Side-chain swaps in a minibinder against a DUF306 protein

The target was a DUF306 domain-containing protein from Weeksellaceae.

Target sequence: MKNLFLSIAAAAVLASCGTMSSASASKVGKAQPSLANTKWTLADNVKGKVPTLNIEGEKINGNGGCNNYFGTATISPSTGDFSAGQLGSTKMMCNNMSVEQNFMDMVGKANKYVISGTTLELYKDNLLLLKFNKAE

Starting binder sequence: SEYEIELYPGKKYEKDGVIYNIYYYSVNGEPPEGSYEVPENLDMSEEEIEEWMKRQILEDLREQEQ

Here is the predicted structure of the unmutated complex.
Amino acid sequence: MKNLFLSIAAAAVLASCGTMSSASASKVGKAQPSLANTKWTLADNVKGKVPTLNIEGEKINGNGGCNNYFGTATISPSTGDFSAGQLGSTKMMCNNMSVEQNFMDMVGKANKYVISGTTLELYKDNLLLLKFNKAE
Amino acid sequence: SEYEIELYPGKKYEKDGVIYNIYYYSVNGEPPEGSYEVPENLDMSEEEIEEWMKRQILEDLREQEQ
């Protein structure tokens, strides 16, 4: 009889839970590449149309999953600031309204951004809100 | 295809202390197809807002052609 199972259960189980939070959070508040004239598509799988974010100077626009939106954002690469102002939008009703409500809420809460290669992340302080892949 | 987009002002309303202007739009003279809800405190001129609305409507219509 050899009962040395202990080593397995204790070690492996819990360490893996923390890996996602280290993606880019350490870069929050640091200088970032420019967002000017870039286009982004939400990285998450969602029902229906995938939300987008497009940047033209300080003007932003896109689709939130159902409705088009547009407005301005204060963006400062030197501090990684991203803060959307008030936004205009279409007023359609679609099957995926929960996707749009969450997306637009997160865009409105964001105050920081991080770019890593072809990915963009929007944060509220150190909390990841949205992750995008670069469109073309 | 070429599209003619017309914007029509609608009523205002207030939500959470923000006043919104409603704009209806029509395409190629058809009955109004939709609307935009635009906050009055949007940091854009009226001309910029109209240009953005028409541009976004046009892009959406071209996407539907595919």

Every structure and binding outcome described here was predicted by computation rather than measured.

The first round tried M44R in a loop of the binder. The starting sequence, which served as the working design, could not be placed reliably on the target, so M44 had no assignable partners. The variant was predicted to bind less tightly and was dropped. It too lacked a dependable pose, leaving no contacts to explain the loss.

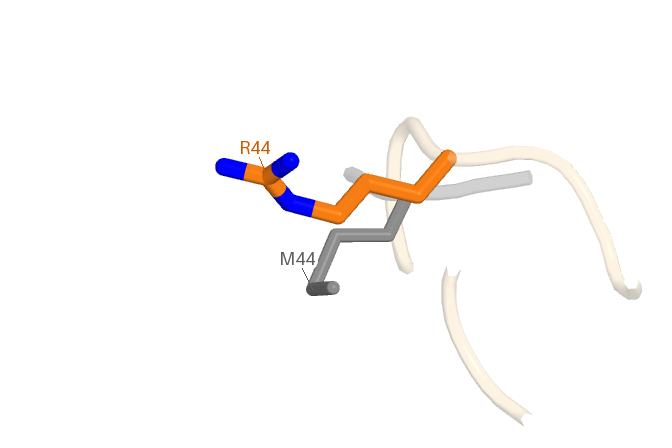
M44R, with the old binder laid onto the new pose, the old side chain in gray and the new in orange; target residues, blue in the close-ups, are here too distant to be drawn. Only one of the repeated predictions is pictured each time, with dashes for its possible hydrogen bonds; the discussion ignores those that don't recur across predictions.

Round two made Y20H in the binder's second strand, where the tyrosine's contacts were unknown. The predicted verdict was no gain and no loss, and Y20 stayed. The smaller, more polar ring left the binder's placement unresolved.

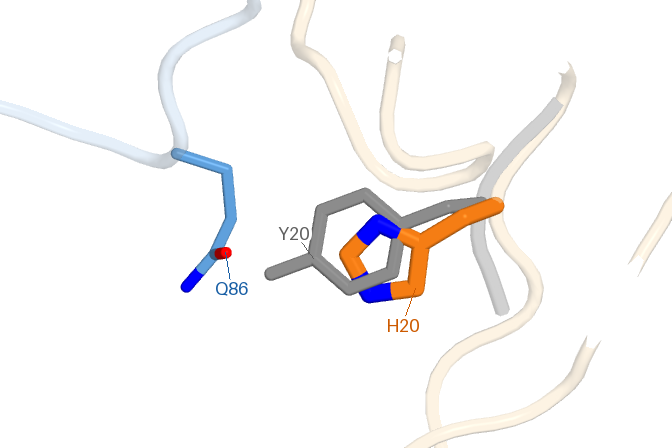
Y20H in the binder, shown with target Q86.

Next came R55P in the binder's helix, replacing an arginine with no established partner. When binding was modelled, the result was near parity with the working design, and the swap was not kept. Proline usually disturbs a helix, but with neither design docked convincingly, the tie said little about what this position tolerated.

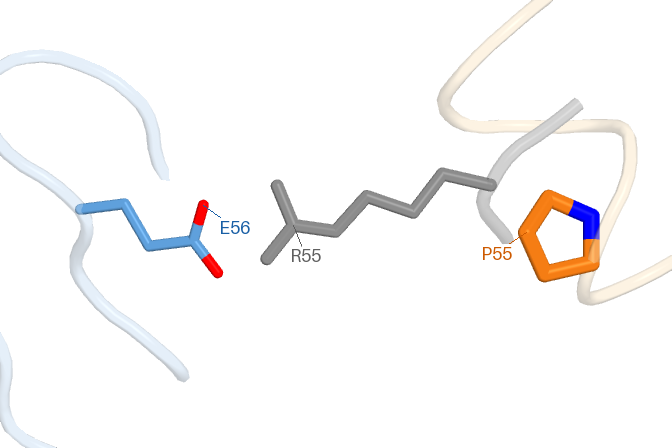
R55P in the binder, shown with target E56.

Round four tried Y36Q in the binder's third strand, where the tyrosine could not be assigned contacts. The swap was flagged as a predicted loss of affinity and set aside. It exchanged an aromatic ring for a flexible amide, but no trustworthy complex emerged to show why that mattered.

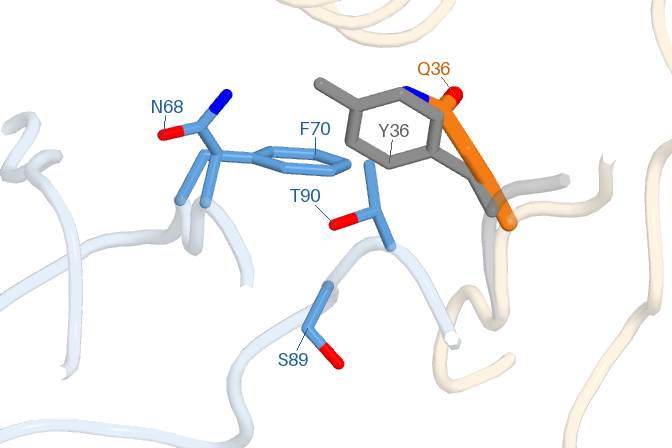
Y36Q in the binder, shown with target N68, F70, S89 and T90.

E48D shortened an acidic side chain in the binder's helix whose partners were likewise undetermined. With aspartate in place, predicted affinity held roughly steady, and the working design kept E48. The charge was conserved, and the binding mode remained uncertain.

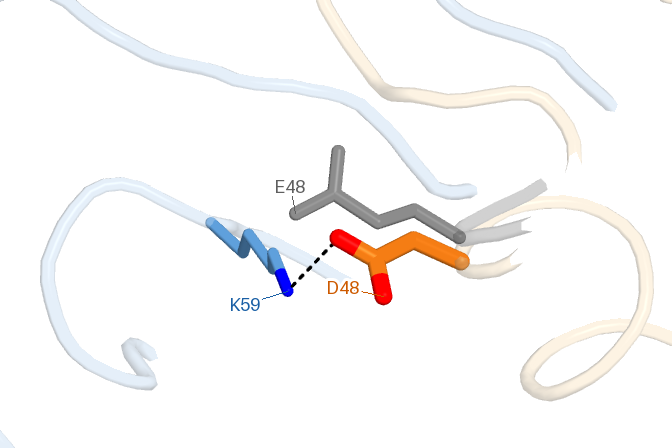
E48D in the binder, shown with target K59.

Round six returned to the binder's second strand with Y20N, the tyrosine still having no defined contacts. The swap was about neutral for computed binding and was not adopted. Like histidine before it, asparagine produced no settled pose.

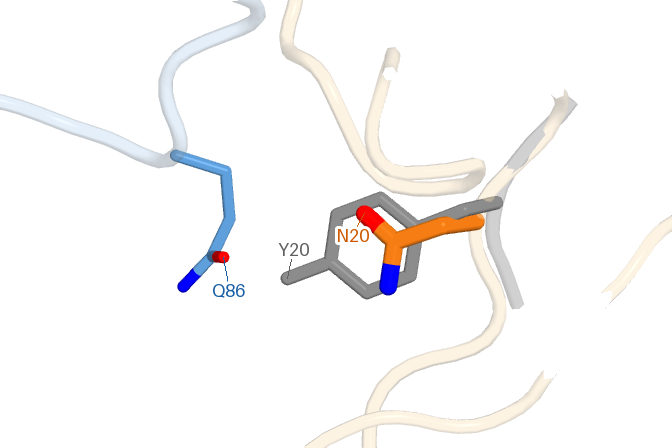
Y20N in the binder, shown with target Q86.

L42W put a bulky indole in place of a binder loop leucine whose neighbors on the target were unknown. The variant was expected to bind less tightly than the working design and was discarded. Its position on the target was also unclear, so the loss could not be traced to any contact.

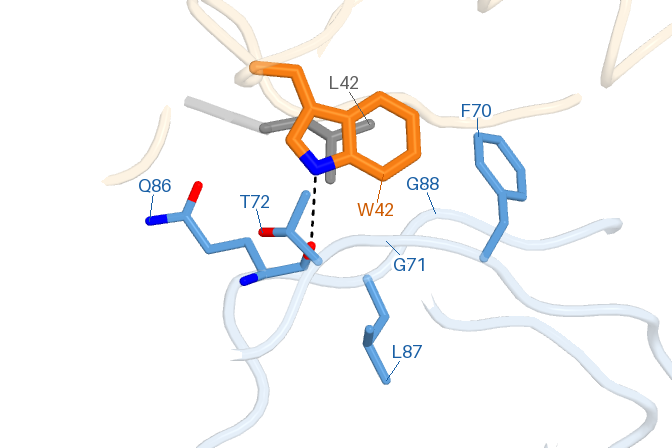
L42W in the binder, shown with target F70, G71, T72, Q86, L87 and G88.

Round eight made Q56F in the binder's helix, where the glutamine had no assignable partners. The variant was a keeper, predicted to bind better, and became the working design. The binder now took a credible pose, with F56 resting against target N61, N68, Y69 and F70, all in strands. A flat, nonpolar ring probably covered this patch of amides and aromatics better than a flexible, polar glutamine, giving the helix an anchor.

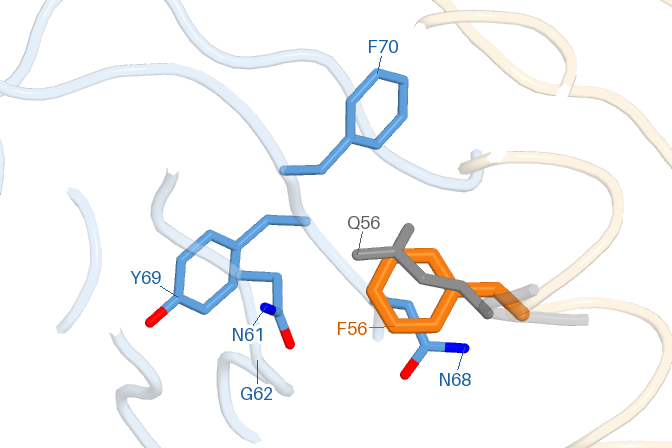
Q56F in the binder, shown with target N61, G62, N68, Y69 and F70.

V18N changed a valine in the binder's second strand that only grazed target Q86. Modelled binding came out about level with the working design, so V18 stayed. Asparagine brushed Q86 just as lightly, suggesting that the position was too peripheral for its polarity to matter much.

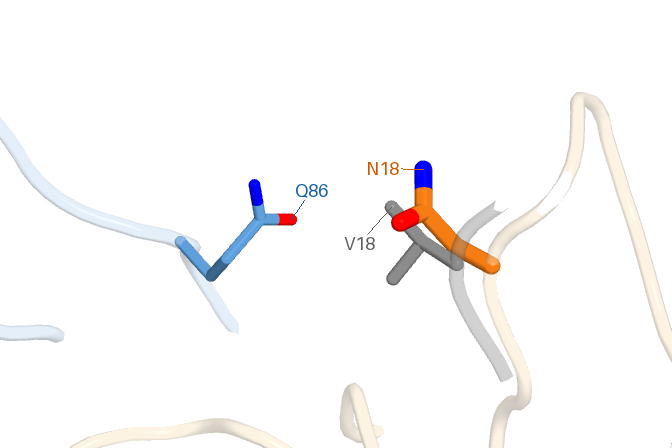
V18N in the binder, shown with target Q86.

Round ten tried Y36F, removing the hydroxyl from a binder tyrosine that now lay against target F70, S89 and T90. The prediction flagged a large gain in affinity, and the swap joined Q56F in the working design. F36 kept S89 and T90 but no longer touched F70. Elsewhere, binder I22 came to rest on target K91, binder F56 lost contact with target N61, and binder D60 lost a hydrogen bond to target N68.

These changes did not readily explain so large a gain. One possibility was that the hydroxyl had been costly to bury, and that its removal let the binder settle differently. A preference for a nonpolar ring would also fit the earlier predicted loss with glutamine, although that comparison lacked a reliable pose.

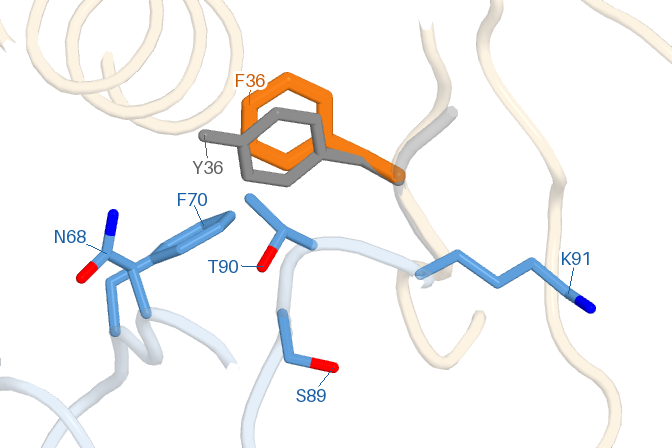
Y36F in the binder, shown with target N68, F70, S89, T90 and K91.

M53I replaced a methionine in the binder's helix that leaned on target F70. With isoleucine there, predicted affinity fell sharply, and the swap was rejected. I53 still touched F70, so a change of partner was not the explanation. Isoleucine branches close to the backbone and may have fitted the helix and the target ring less well than the longer, pliable methionine.

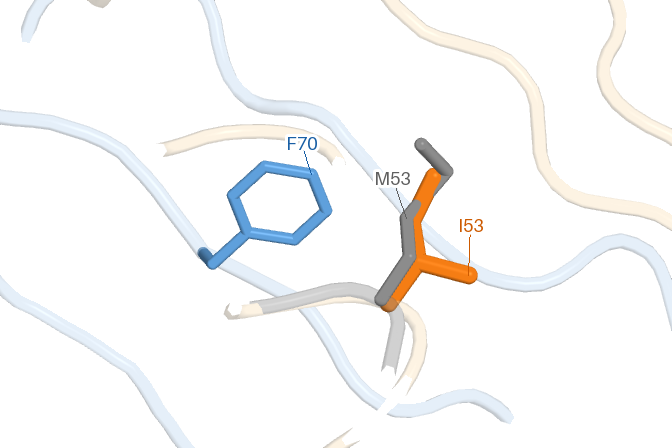
M53I in the binder, shown with target F70.

Round twelve made F56E, at the binder ring that covered target N68, Y69 and F70. The swap was a large loss for predicted binding, and F56 stayed. Glutamate touched N68 and formed a hydrogen bond to it but gave up Y69 and F70, while binder W52 gained contact with target K59. The hydrogen bond apparently could not repay the lost aromatic packing and the cost of partly burying a charge. Both polar residues seen here, glutamine and glutamate, fared worse than phenylalanine.

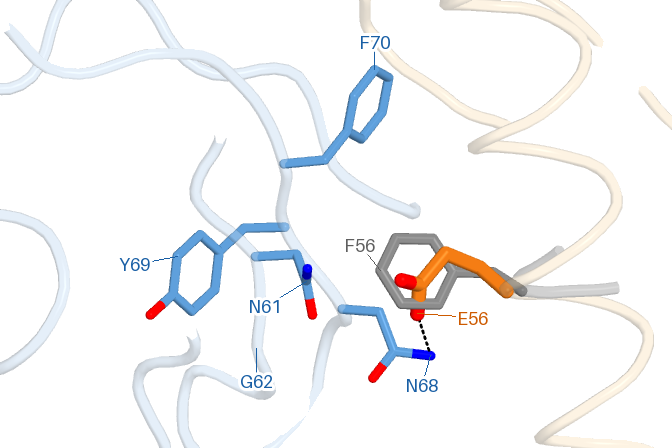
F56E in the binder, shown with target N61, G62, N68, Y69 and F70.

E48Y exchanged the binder glutamate that formed a salt bridge with target K59. The variant was predicted to bind far less tightly and was dropped. Tyrosine lay against K59 but could not pair with its charge, which suggested that the attraction mattered more than contact alone. The earlier tie with aspartate, which kept the charge, was compatible with this reading, though it predated a defined pose.

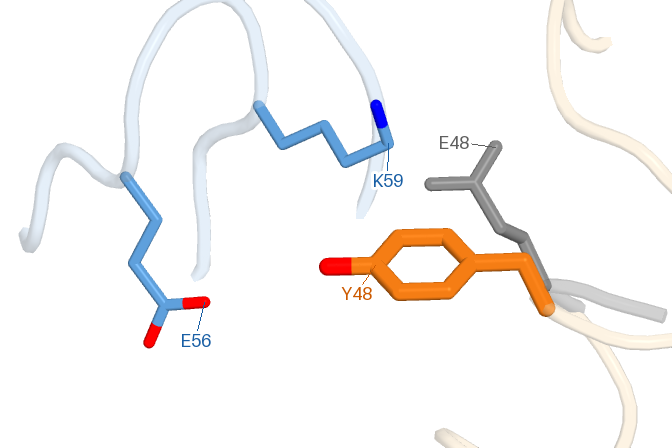
E48Y in the binder, shown with target E56 and K59.

Round fourteen tried R55A, at a binder arginine that formed a salt bridge with target E56. The variant was one to drop, with much worse computed binding. Alanine made no lasting contact with the target, so the missing charge pair was the likely cause. Proline had also removed the arginine, without evident cost, but at that stage there may have been no settled bridge to lose.

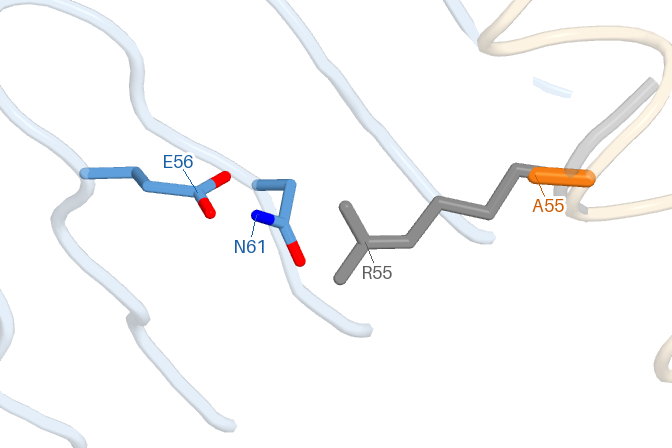
R55A in the binder, shown with target E56 and N61.

S35A altered a residue in the binder's third strand whose backbone was hydrogen-bonded to that of target K91. The binding calculation returned approximate parity, and S35 was retained. Alanine made the same bond, which needed only main-chain atoms, so the serine hydroxyl appeared dispensable.

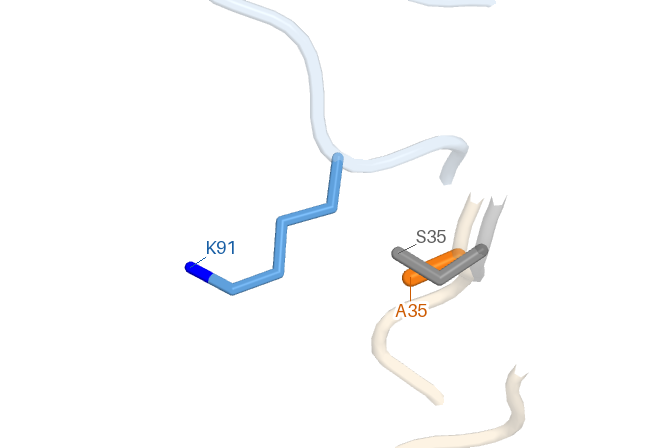
S35A in the binder, shown with target K91.

Round sixteen made I22V in the binder's second strand, trimming a side chain that rested on target K91. The swap was flagged as making little difference to predicted affinity and was not carried forward. Valine had no persistent target contact, implying that the isoleucine's touch on K91 contributed little.

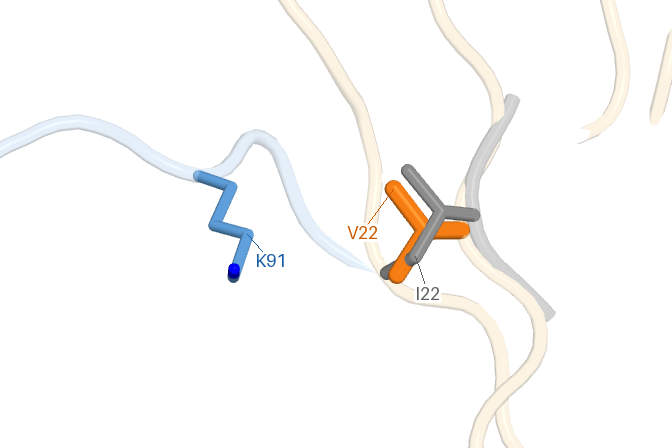
I22V in the binder, shown with target K91.

W52F replaced a tryptophan in the binder's helix that sat against target N61 and F70. When phenylalanine went in, modelled affinity held, and the working design kept W52. F52 preserved those contacts and also reached target K59. Either aromatic side chain seemed able to cover this surface.

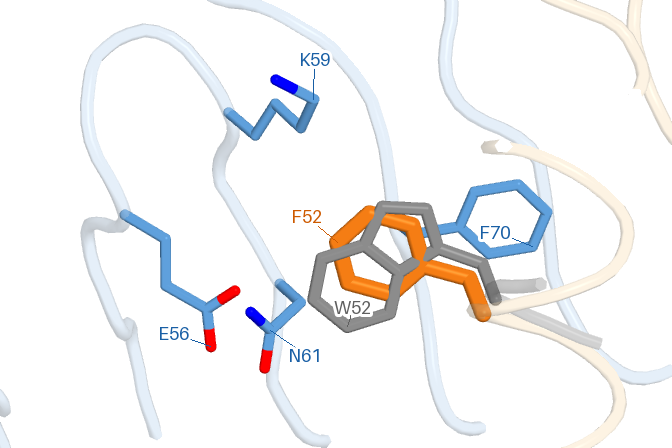
W52F in the binder, shown with target E56, K59, N61 and F70.

Round eighteen tried L42V, at the binder loop leucine that touched target F70. The swap was essentially neutral for predicted binding, and L42 stayed. Valine left F70 and merely skimmed target Q86, while binder F36 gained contact with F70, perhaps making up the difference. Together with the earlier, structurally unexplained loss with tryptophan, this hinted that the position accepted a smaller side chain more readily than a much larger one.

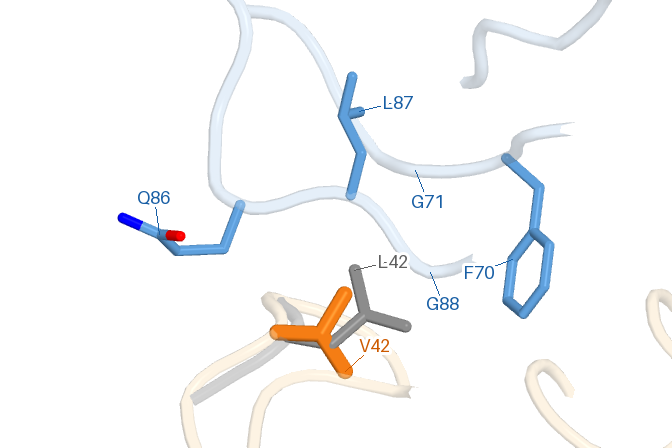
L42V in the binder, shown with target F70, G71, Q86, L87 and G88.

The best design overall was Y36F/Q56F, which had a confidently modelled interface and was predicted to bind far better than the starting design.

Final binder sequence: SEYEIELYPGKKYEKDGVIYNIYYYSVNGEPPEGSFEVPENLDMSEEEIEEWMKRFILEDLREQEQ

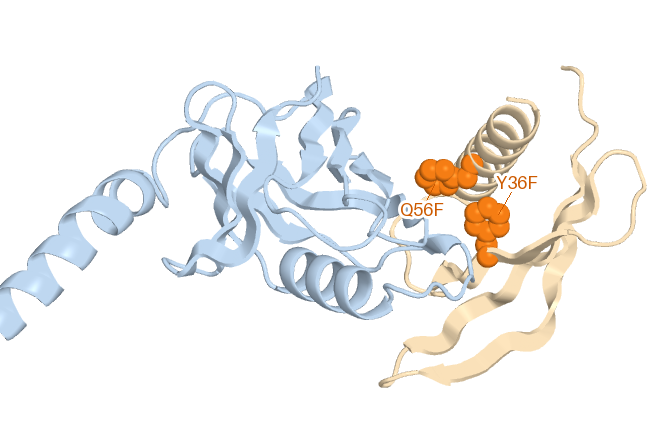
The final complex, with the target in pale blue, the binder in pale orange and the side chains changed by Y36F/Q56F as orange spheres.

The predictions favored a binder that gathered nonpolar side chains around target F70. Binder L42 and M44 approached it from a loop, and I49, W52, M53 and F56 from the helix. Phenylalanine was preferred at binder position 56, where it also covered target N68 and Y69. Position 53 favored methionine over isoleucine, whereas position 52 accepted tryptophan or phenylalanine. Beside this cluster, the models favored complementary charges, with an acid at binder position 48 for target K59 and arginine at 55 for target E56.

The binder's third strand supplied the other main part of the modelled interface. Its S35 and E37 formed backbone hydrogen bonds with target K91 and S89, respectively, and between them phenylalanine was much preferred to tyrosine at position 36, over target S89 and T90. Binder P39 and N41 near target Q86, and D43 at target T72, added contacts whose importance went untested. The swaps at binder positions 18, 22 and 35 made little difference. For predicted binding, the changes to avoid were polar groups at binder positions 36 and 56, branching near the backbone at 53, removal of the charge at 48 or 55 and, on weaker structural evidence, tryptophan at 42 or arginine at 44.